# Mutating an antibody Fv against a gamma-butyrobetaine hydroxylase-like domain

Our target is a gamma-butyrobetaine hydroxylase-like N-terminal domain-containing protein from Planctomycetota.

Target sequence: MSDCRPLAIRRCRDGGIEIDWSDGTQSVYSPQFLRDACPCATCREKRTVPTETNPLQVLQPSDVVEMAVSAMEPVGQYAYKIFFSDGHDSGIYTLEYLHELG

Starting binder, with heavy (HC) and light (LC) chains each numbered sequentially: VH: EVQLVESGGGLVKPGGSLKLSCAASGFTVSKRRMSWVRQSPEKRLEWVAEVMAKTDKTYYPDTLTGRFTISRDNAKNTLYLEMTSLRSEDTAMYYCASLILLRDYWGQGTLVTVSA VL: DIVMTQSPSSLAVSVGEKVTMSCRSSQSLLFLGPGKNNLAWFQQKPGQSPKMLIYWASNRLSGVPDRFTGSGSGTDFTLTISSVQAEDLAVYYCKQDDMDITFGGGTKLEIK

Structure prediction before any mutation:
């Protein structure tokens, strides 16, 4: 990451984001993919806990806000805080993490 | 040196079809978001199709009603725009483009004329 | 859908004069945090393809003369040419790239 920085960031039609990197590559992230990859402690814990046969209660489709990235805020020069349409805003995504995800 | 070269334009009657090509050199089309942008005789610019890097997801303006299809052939490093059910308002110069922060790339355009 | 409106549609000035043209979006273009507007300015000289001059509303691309200045935020944006040169004869477009790509109608700059 230290040598790789975003040259452009835009919101895609599906509510996700696209990043053009200084190394000439481009990353495209769906909003759900970013949401599922949130690095905050709560979301990391959910990913690392084995999913048993006890399914979590699923919200009805009529109650689900369509997932989208609603905003991004820089945190220092090397990360962004990403806001989602479900109200989640706890994730600090480093540029290195975003580049690795992409 | 990066080049984008469009071809396949021409005169076509309403209801007809054309497939445009954009041959790229100096960069890899699969590694960038690629777009088609058209310019009307009145000099209005309109984005008409987009294919995302890596994933092959495609997007179009709602107003084109599914008449246009963007695709790419990574082995030939070539972008395509297939146009069907052409109408007179589709008459335009069609540009292949890759927009990147510090360097946008545009081809020279290929003219499509839709006339009875 | 974001509508981009440019004014004036055309203008004519003499070499050395200051030119200001505007671009207005139907929605705020502030997505990427403070000071980042997904707005670009393009120049299209006669017989040529469009070329980007300004990105993020105010950042000049390398090689673009200092006389070109982009400004504005949110919904209202301005391109200023501080001292017009003969080679600036062109149509100037603004473009937004938030979700969709939308261009303004253009401002034609003529040199008297």
């Amino acid at each position: 990451m230290s040598d790789c920085r975003p040259l452009a960031i835009r919101r895609c039609r599906d509510g996700g984001i696209e990043i053009d990197w200084s190394d000439g590559t481009q990353s495209v992230y769906s909003p759900q993919f970013l949401r599922d990859a949130c690095p905050c402690a709560t979301c990391r814990e959910k990913r690392t806990v084995p999913t048993e046969t006890n399914p979590l209660q699923v919200l009805q489709p009529s109650d689900v806000v369509e997932m989208a990235v609603s905003a991004m805020e820089p945190v220092g020069q090397y990360a962004y805080k990403i806001f989602f349409s479900d109200g989640h805003d706890s994730g600090i995504y480093t540029l290195e993490y975003l580049h690795e995800l992409g | 040196e990066v080049q984008l070269v469009e071809s396949g334009g021409g005169l076509v009657k309403p209801g007809g079809s054309l497939k445009l090509s954009c041959a790229a050199s100096g960069f890899t089309v699969s590694k960038r978001r690629m777009s088609w942008v058209r310019q009307s005789p009145e000099k209005r610019l309109e984005w008409v199709a987009e294919v995302m890097a890596k994933t092959d997801k495609t997007y179009y303006p709602d107003t084109l009603t599914g008449r246009f299809t963007i695709s790419r052939d990574n082995a030939k490093n070539t972008l395509y725009l297939e146009m069907t059910s052409l109408r007179s308002e589709d008459t335009a110069m069609y540009y292949c483009a890759s927009l990147i922060l510090l360097r946008d790339y545009w081809g020279q355009g290929t003219l499509v004329t839709v006339s009875a | 859908d974001i509508v981009m409106t440019q004014s004036p549609s055309s203008l004519a000035v003499s070499v050395g004069e200051k030119v200001t043209m505007s671009c207005r979006s139907s929605q705020s273009l502030l997505f990427l945090g403070p000071g980042k507007n997904n707005l670009a300015w393009f120049q299209q000289k006669p017989g040529q393809s469009p070329k980007m001059l300004i990105y993020w509303a105010s950042n000049r691309l390398s090689g673009v003369p200092d006389r070109f200045t982009g400004s504005g935020s949110g919904t209202d944006f301005t391109l200023t040419i501080s001292s017009v040169q003969a080679e600036d004869l062109a149509v100037y477009y603004c473009k937004q790239d938030d979700m969709d790509i939308t261009f303004g109608g253009g401002t034609k700059l003529e040199i008297k």

Every structure and binding effect we discuss is a computed prediction, and nothing has been measured.

Design 1. The LC F31L form is predicted to grip the target far less tightly than the starting binder. In that parent, LC Phe31 lies against target Arg11, Val69, Ala71 and Met72. Leucine may fill this patch poorly, but without a reliable pose we cannot see how.

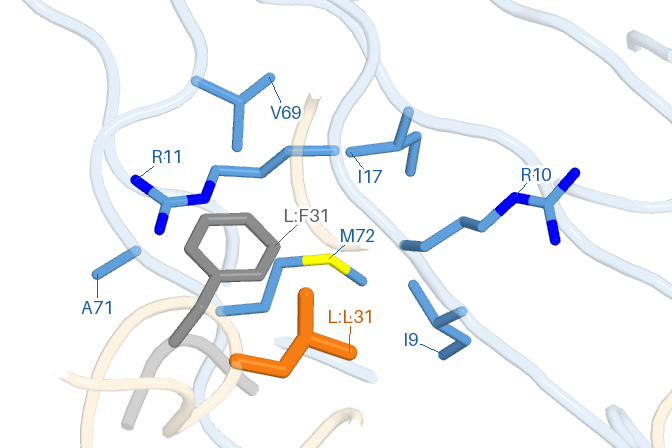
LC F31L near target Arg11, Val69, Ala71 and Met72, with the old side chain gray, the new one orange and target residues blue. The close-ups each come from a single predicted structure, whose polar contacts are dashed; the text counts only contacts that most of the models share.

Design 2. With HC L101F and LC F31Y/D97E in place, the binder is predicted to underperform the parent. Originally, HC Leu101 touches target Leu7 and Ala8, and LC Asp97 forms a salt bridge with target Arg10. All three replacements are larger, so crowding is possible, but the pose is too uncertain to tell.

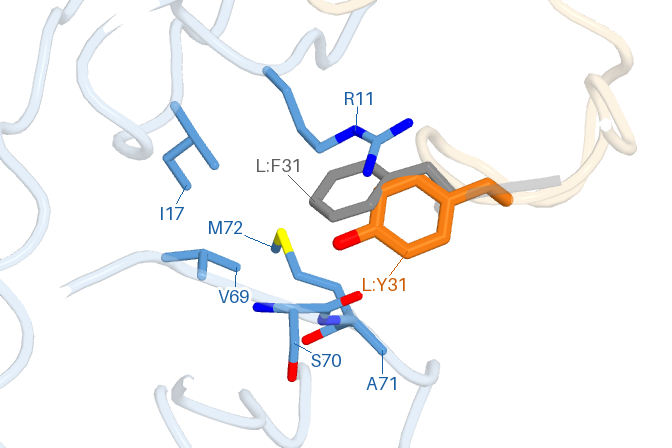
LC F31Y beside target Arg11, Ile17, Ala71 and Met72.

Design 3. For LC F31I/L32Q/G33W, predicted affinity declines from the parent's. These mutations rewrite a stretch of CDR-L1 where LC Leu32 rests on target Ile9 and Met72, and LC Gly33 hydrogen-bonds to Met72, backbone to backbone. Added polarity and bulk could disturb that fit, though again no dependable pose emerges.

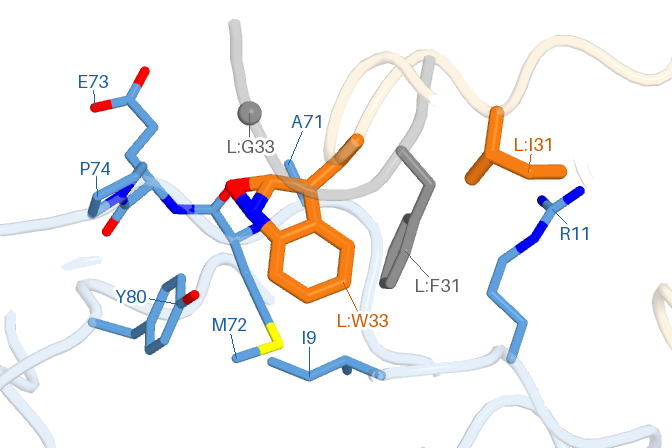
LC G33W and F31I with target Ile9, Arg11, Met72 and Tyr80.

Design 4. Swapped into the parent, HC L102D impairs predicted binding. This CDR-H3 leucine sits against target Leu7, which the aspartate only grazes. LC Trp56 gains a hydrogen bond to Leu7's backbone, but LC Phe31 loses target Val69 and Ala71. A short, charged side chain is probably a poor partner for this hydrophobic spot.

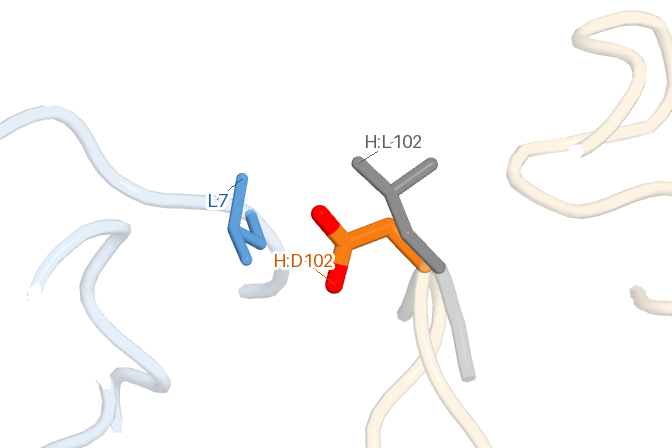
HC L102D next to target Leu7.

Design 5. The binder with HC L102D and LC F31Y is expected to trail the parent. This design alters the contact with target Leu7 and the patch around target Met72 together, and its placement is unreliable. The aspartate is already unfavorable alone, so we learn little about the tyrosine.

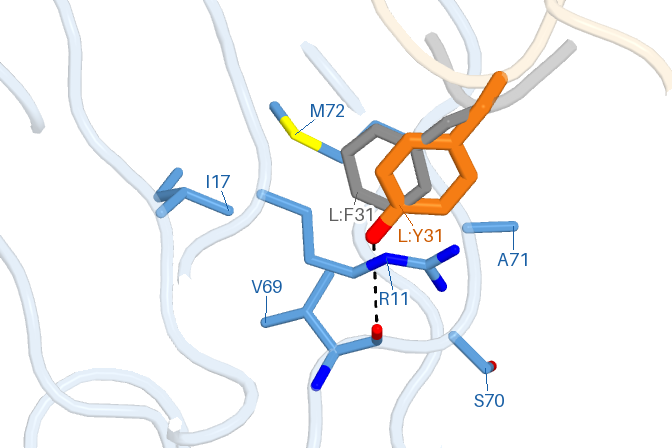
LC F31Y among target Arg11, Val69, Ser70 and Met72.

Design 6. Set against the parent, HC M52Q with LC M99I comes out ahead in the prediction. In CDR-H2, the glutamine keeps methionine's contact with target Val28 but loses Glu18. In CDR-L3, the isoleucine still leans on target Arg11 but gives up backbone hydrogen bonds to Arg10 and Arg11. Meanwhile, new backbone bonds join LC Asp98 to Arg11 and LC Phe31 to target Met72. The loops may settle better, though we cannot credit either mutation alone. Both carry forward.

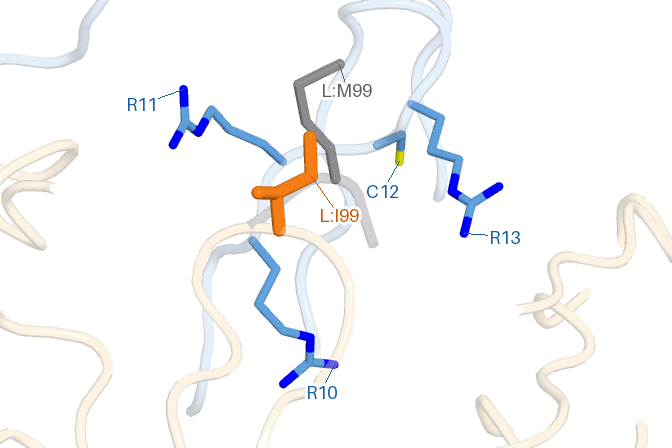
LC M99I alongside target Arg10, Arg11, Cys12 and Arg13.

Design 7. The HC R33L and LC F31Y form is modelled as holding the target less tightly than the parent. Leucine removes a repulsion with target Arg10, but also HC Arg33's salt bridge to target Glu18. The tyrosine hydrogen-bonds to the backbone of target Arg11, yet abandons phenylalanine's packing on Ile17 and Val69 through Met72. Either loss could matter.

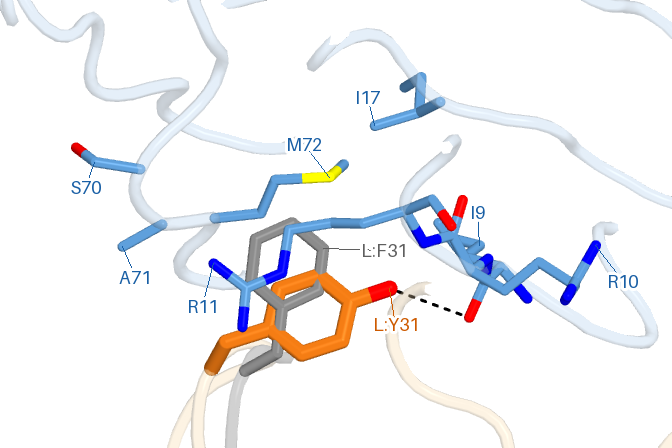
LC F31Y with target Arg10, Arg11, Ile17 and Met72.

Design 8. With LC I101L in place, the binder is predicted to outperform the parent. Neither side chain touches the target consistently, so the effect is presumably indirect, perhaps through the shape of CDR-L3. HC Arg32 and HC Lys54 gain hydrogen bonds to the backbones of target Gly24 and Gln26, respectively, and HC Glu50 loses a repulsion with target Glu18, although two other contacts disappear. This becomes our parent.

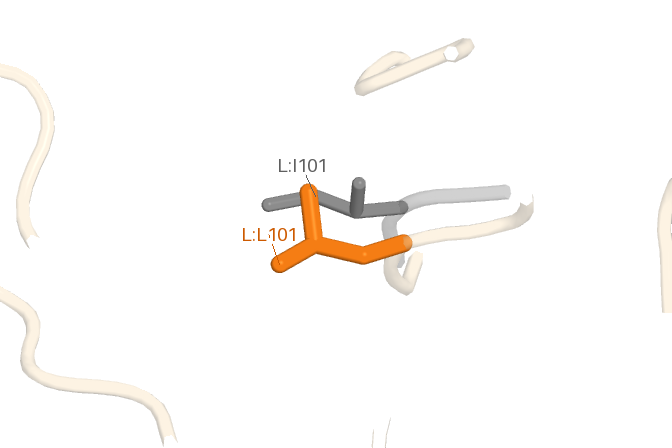
LC I101L, with no target residue near enough to draw.

Design 9. For LC D98L, computed affinity falls below the parent's. The backbone hydrogen bond to target Arg11 survives, but the salt bridge gives way to simple packing. That suggests this arginine is better served by an opposite charge than by a hydrophobic neighbor.

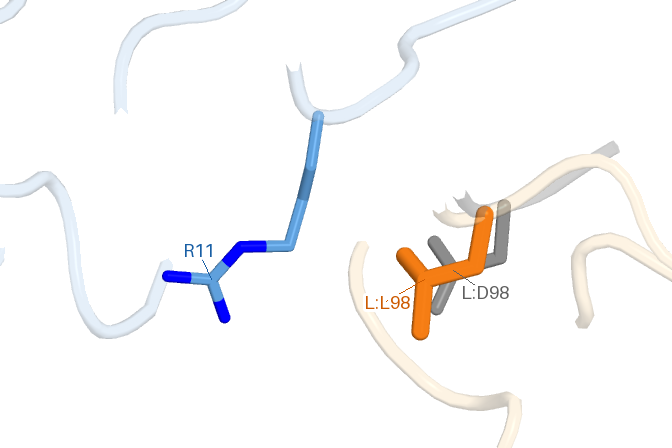
LC D98L facing target Arg11.

Design 10. Introduced into the parent, LC D100G weakens predicted binding. The aspartate packs against target Arg13 and pairs with its charge, whereas glycine scarcely reaches it. HC Arg32 also lets go of target Gly24 and Gln26. Losing the salt bridge with no new charge partner plausibly explains the cost.

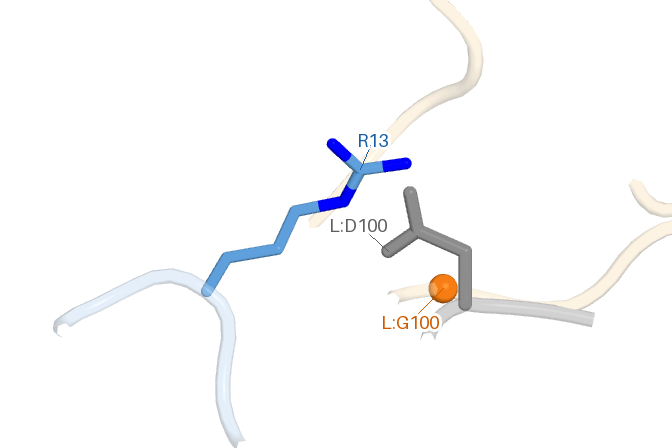
LC D100G beside target Arg13.

Design 11. The binder with HC L102V and LC W56L/I99D is predicted to fall far behind the parent. Both smaller hydrophobic residues still touch target Leu7, but LC Trp56's hydrogen bond to its backbone is gone. LC Asp99 loses isoleucine's packing on target Arg11, and LC Asp98 loses both its bonds to that arginine. Evidently, an acid placed near an arginine need not pair with it.

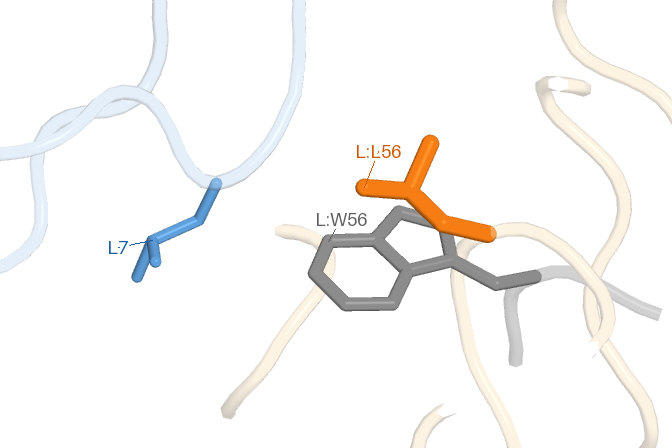
LC W56L against target Leu7.

Design 12. Compared with the parent, HC K31T/L102F fares far worse in the prediction. HC position 31 only brushes target Gln26, before and after. The phenylalanine still meets target Leu7, while neighboring HC Leu101 loses target Gly24. The ring may be too bulky, but these small contact changes do not explain so large a drop.

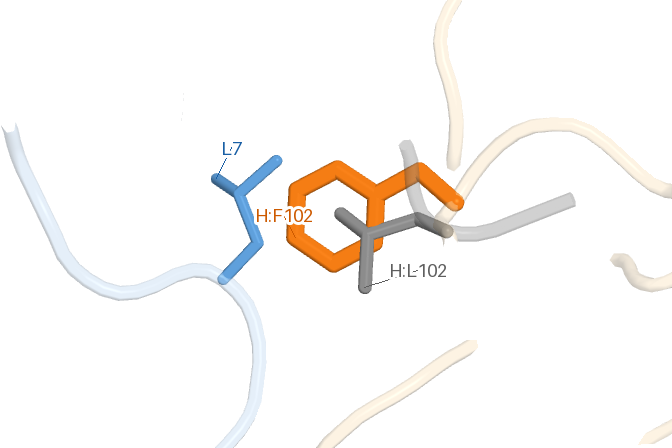
HC L102F against target Leu7.

Design 13. The HC L101F and LC L32D/I99F form is expected to bind far less tightly than the parent. HC Phe101 keeps target Gly24 and trades Ser22 for Leu7. LC Asp32 loses leucine's packing on target Ile9 and Met72, and LC Phe99 merely skims target Arg11 through Arg13. Charge on a hydrophobic patch is a likely problem, though the mutations are not tested separately.

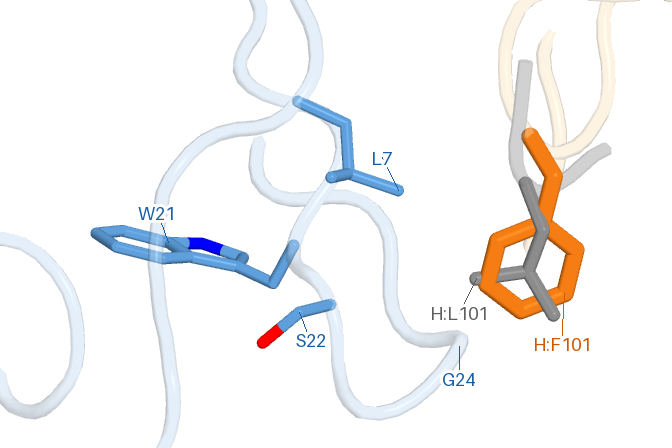
HC L101F near target Leu7, Trp21, Ser22 and Gly24.

Design 14. With HC L99I and LC W56Y/D98Y in place, the binder is modelled as underperforming the parent. HC position 99 loses its contact with target Arg10. LC Tyr56 keeps the hydrogen bond to target Leu7 but not the packing. LC Tyr98 lies against target Arg11 with neither the salt bridge nor the backbone bond, which again hints that aspartate suits this position.

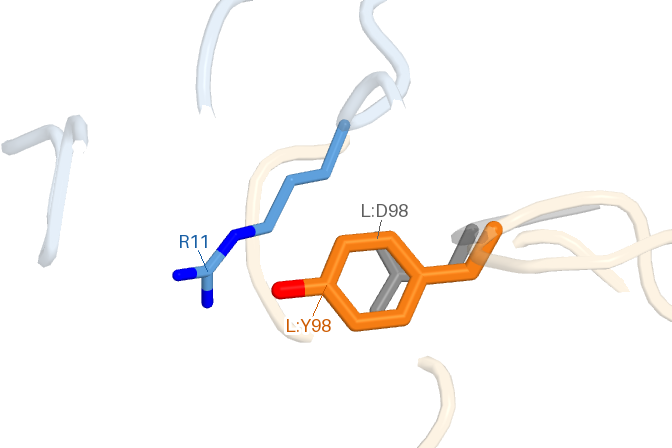
LC D98Y next to target Arg11.

Design 15. For LC F31M/P34E/D100G, predicted affinity improves on the parent's. LC position 31 moves from target Arg11, Ile17 and Met72 to Ala8 and Ile9, while LC Leu32 picks up target Arg11 and Ala71. Where proline made no lasting contact, LC Glu34 packs against and hydrogen-bonds to target Tyr80. LC Gly100 again gives up the salt bridge to target Arg13, but now HC Glu50 supplies one. Since D100G alone is unfavorable, the gain probably depends on one or both CDR-L1 mutations. All three carry forward.

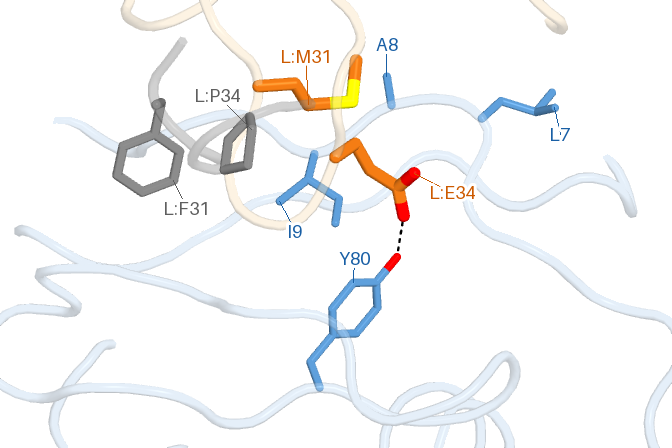
LC F31M and P34E with target Leu7, Ala8, Ile9 and Tyr80, the old binder laid onto the new pose.

Design 16. Swapped into the parent, HC R32I leaves predicted binding about the same. Isoleucine keeps the contact with target Gln26 but drops the hydrogen bond to the backbone of target Gly24. HC Glu50 also loses its bridge to target Arg13, while new contacts from HC Leu99 and HC Leu101 may compensate. We keep the parent.

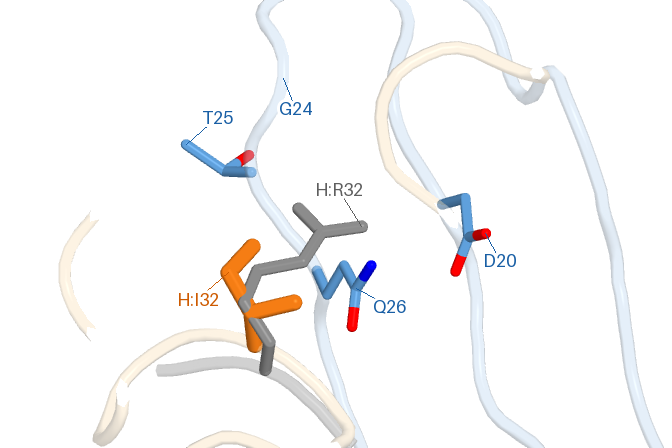
HC R32I near target Gly24, Thr25 and Gln26.

The best overall is design 15, predicted to bind far better than the start. It carries HC M52Q and LC F31M/P34E/M99I/D100G/I101L.

Final sequence: VH: EVQLVESGGGLVKPGGSLKLSCAASGFTVSKRRMSWVRQSPEKRLEWVAEVQAKTDKTYYPDTLTGRFTISRDNAKNTLYLEMTSLRSEDTAMYYCASLILLRDYWGQGTLVTVSA VL: DIVMTQSPSSLAVSVGEKVTMSCRSSQSLLMLGEGKNNLAWFQQKPGQSPKMLIYWASNRLSGVPDRFTGSGSGTDFTLTISSVQAEDLAVYYCKQDDIGLTFGGGTKLEIK

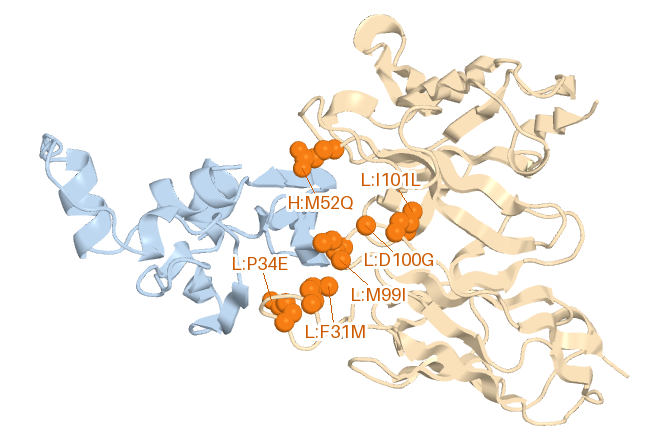
The final complex, with the target pale blue, the binder pale orange and side chains that differ from the start as orange spheres.

So what does this target want? The predictions favor opposite charges for its charged residues: LC Asp97 for Arg10, HC Arg33 for Glu18, and an acid near Arg13, whether LC Asp100 or HC Glu50. Aspartate also beats leucine at LC 98, although the final model retains only its backbone bond to target Arg11.

They favor well-fitted hydrophobic side chains along the target's strands: HC Leu102 and LC Trp56 on Leu7, LC Met31 on Ala8 and Ile9, LC Leu32 between Ile9 and Met72, and LC Ile99 on Arg11. LC Gly33 adds a backbone bond to target Met72, LC Glu34 reaches target Tyr80, and LC Leu101 appears to help indirectly. HC position 32 accepts arginine or isoleucine.

They disfavor aspartate at HC 102, leucine at LC 31, and removing LC Asp100 alone. With less certainty, because they appear only in combinations, we would also avoid aspartate at LC 32 or 99, tyrosine at LC 31, replacing LC Trp56, and phenylalanine at HC 101 or 102.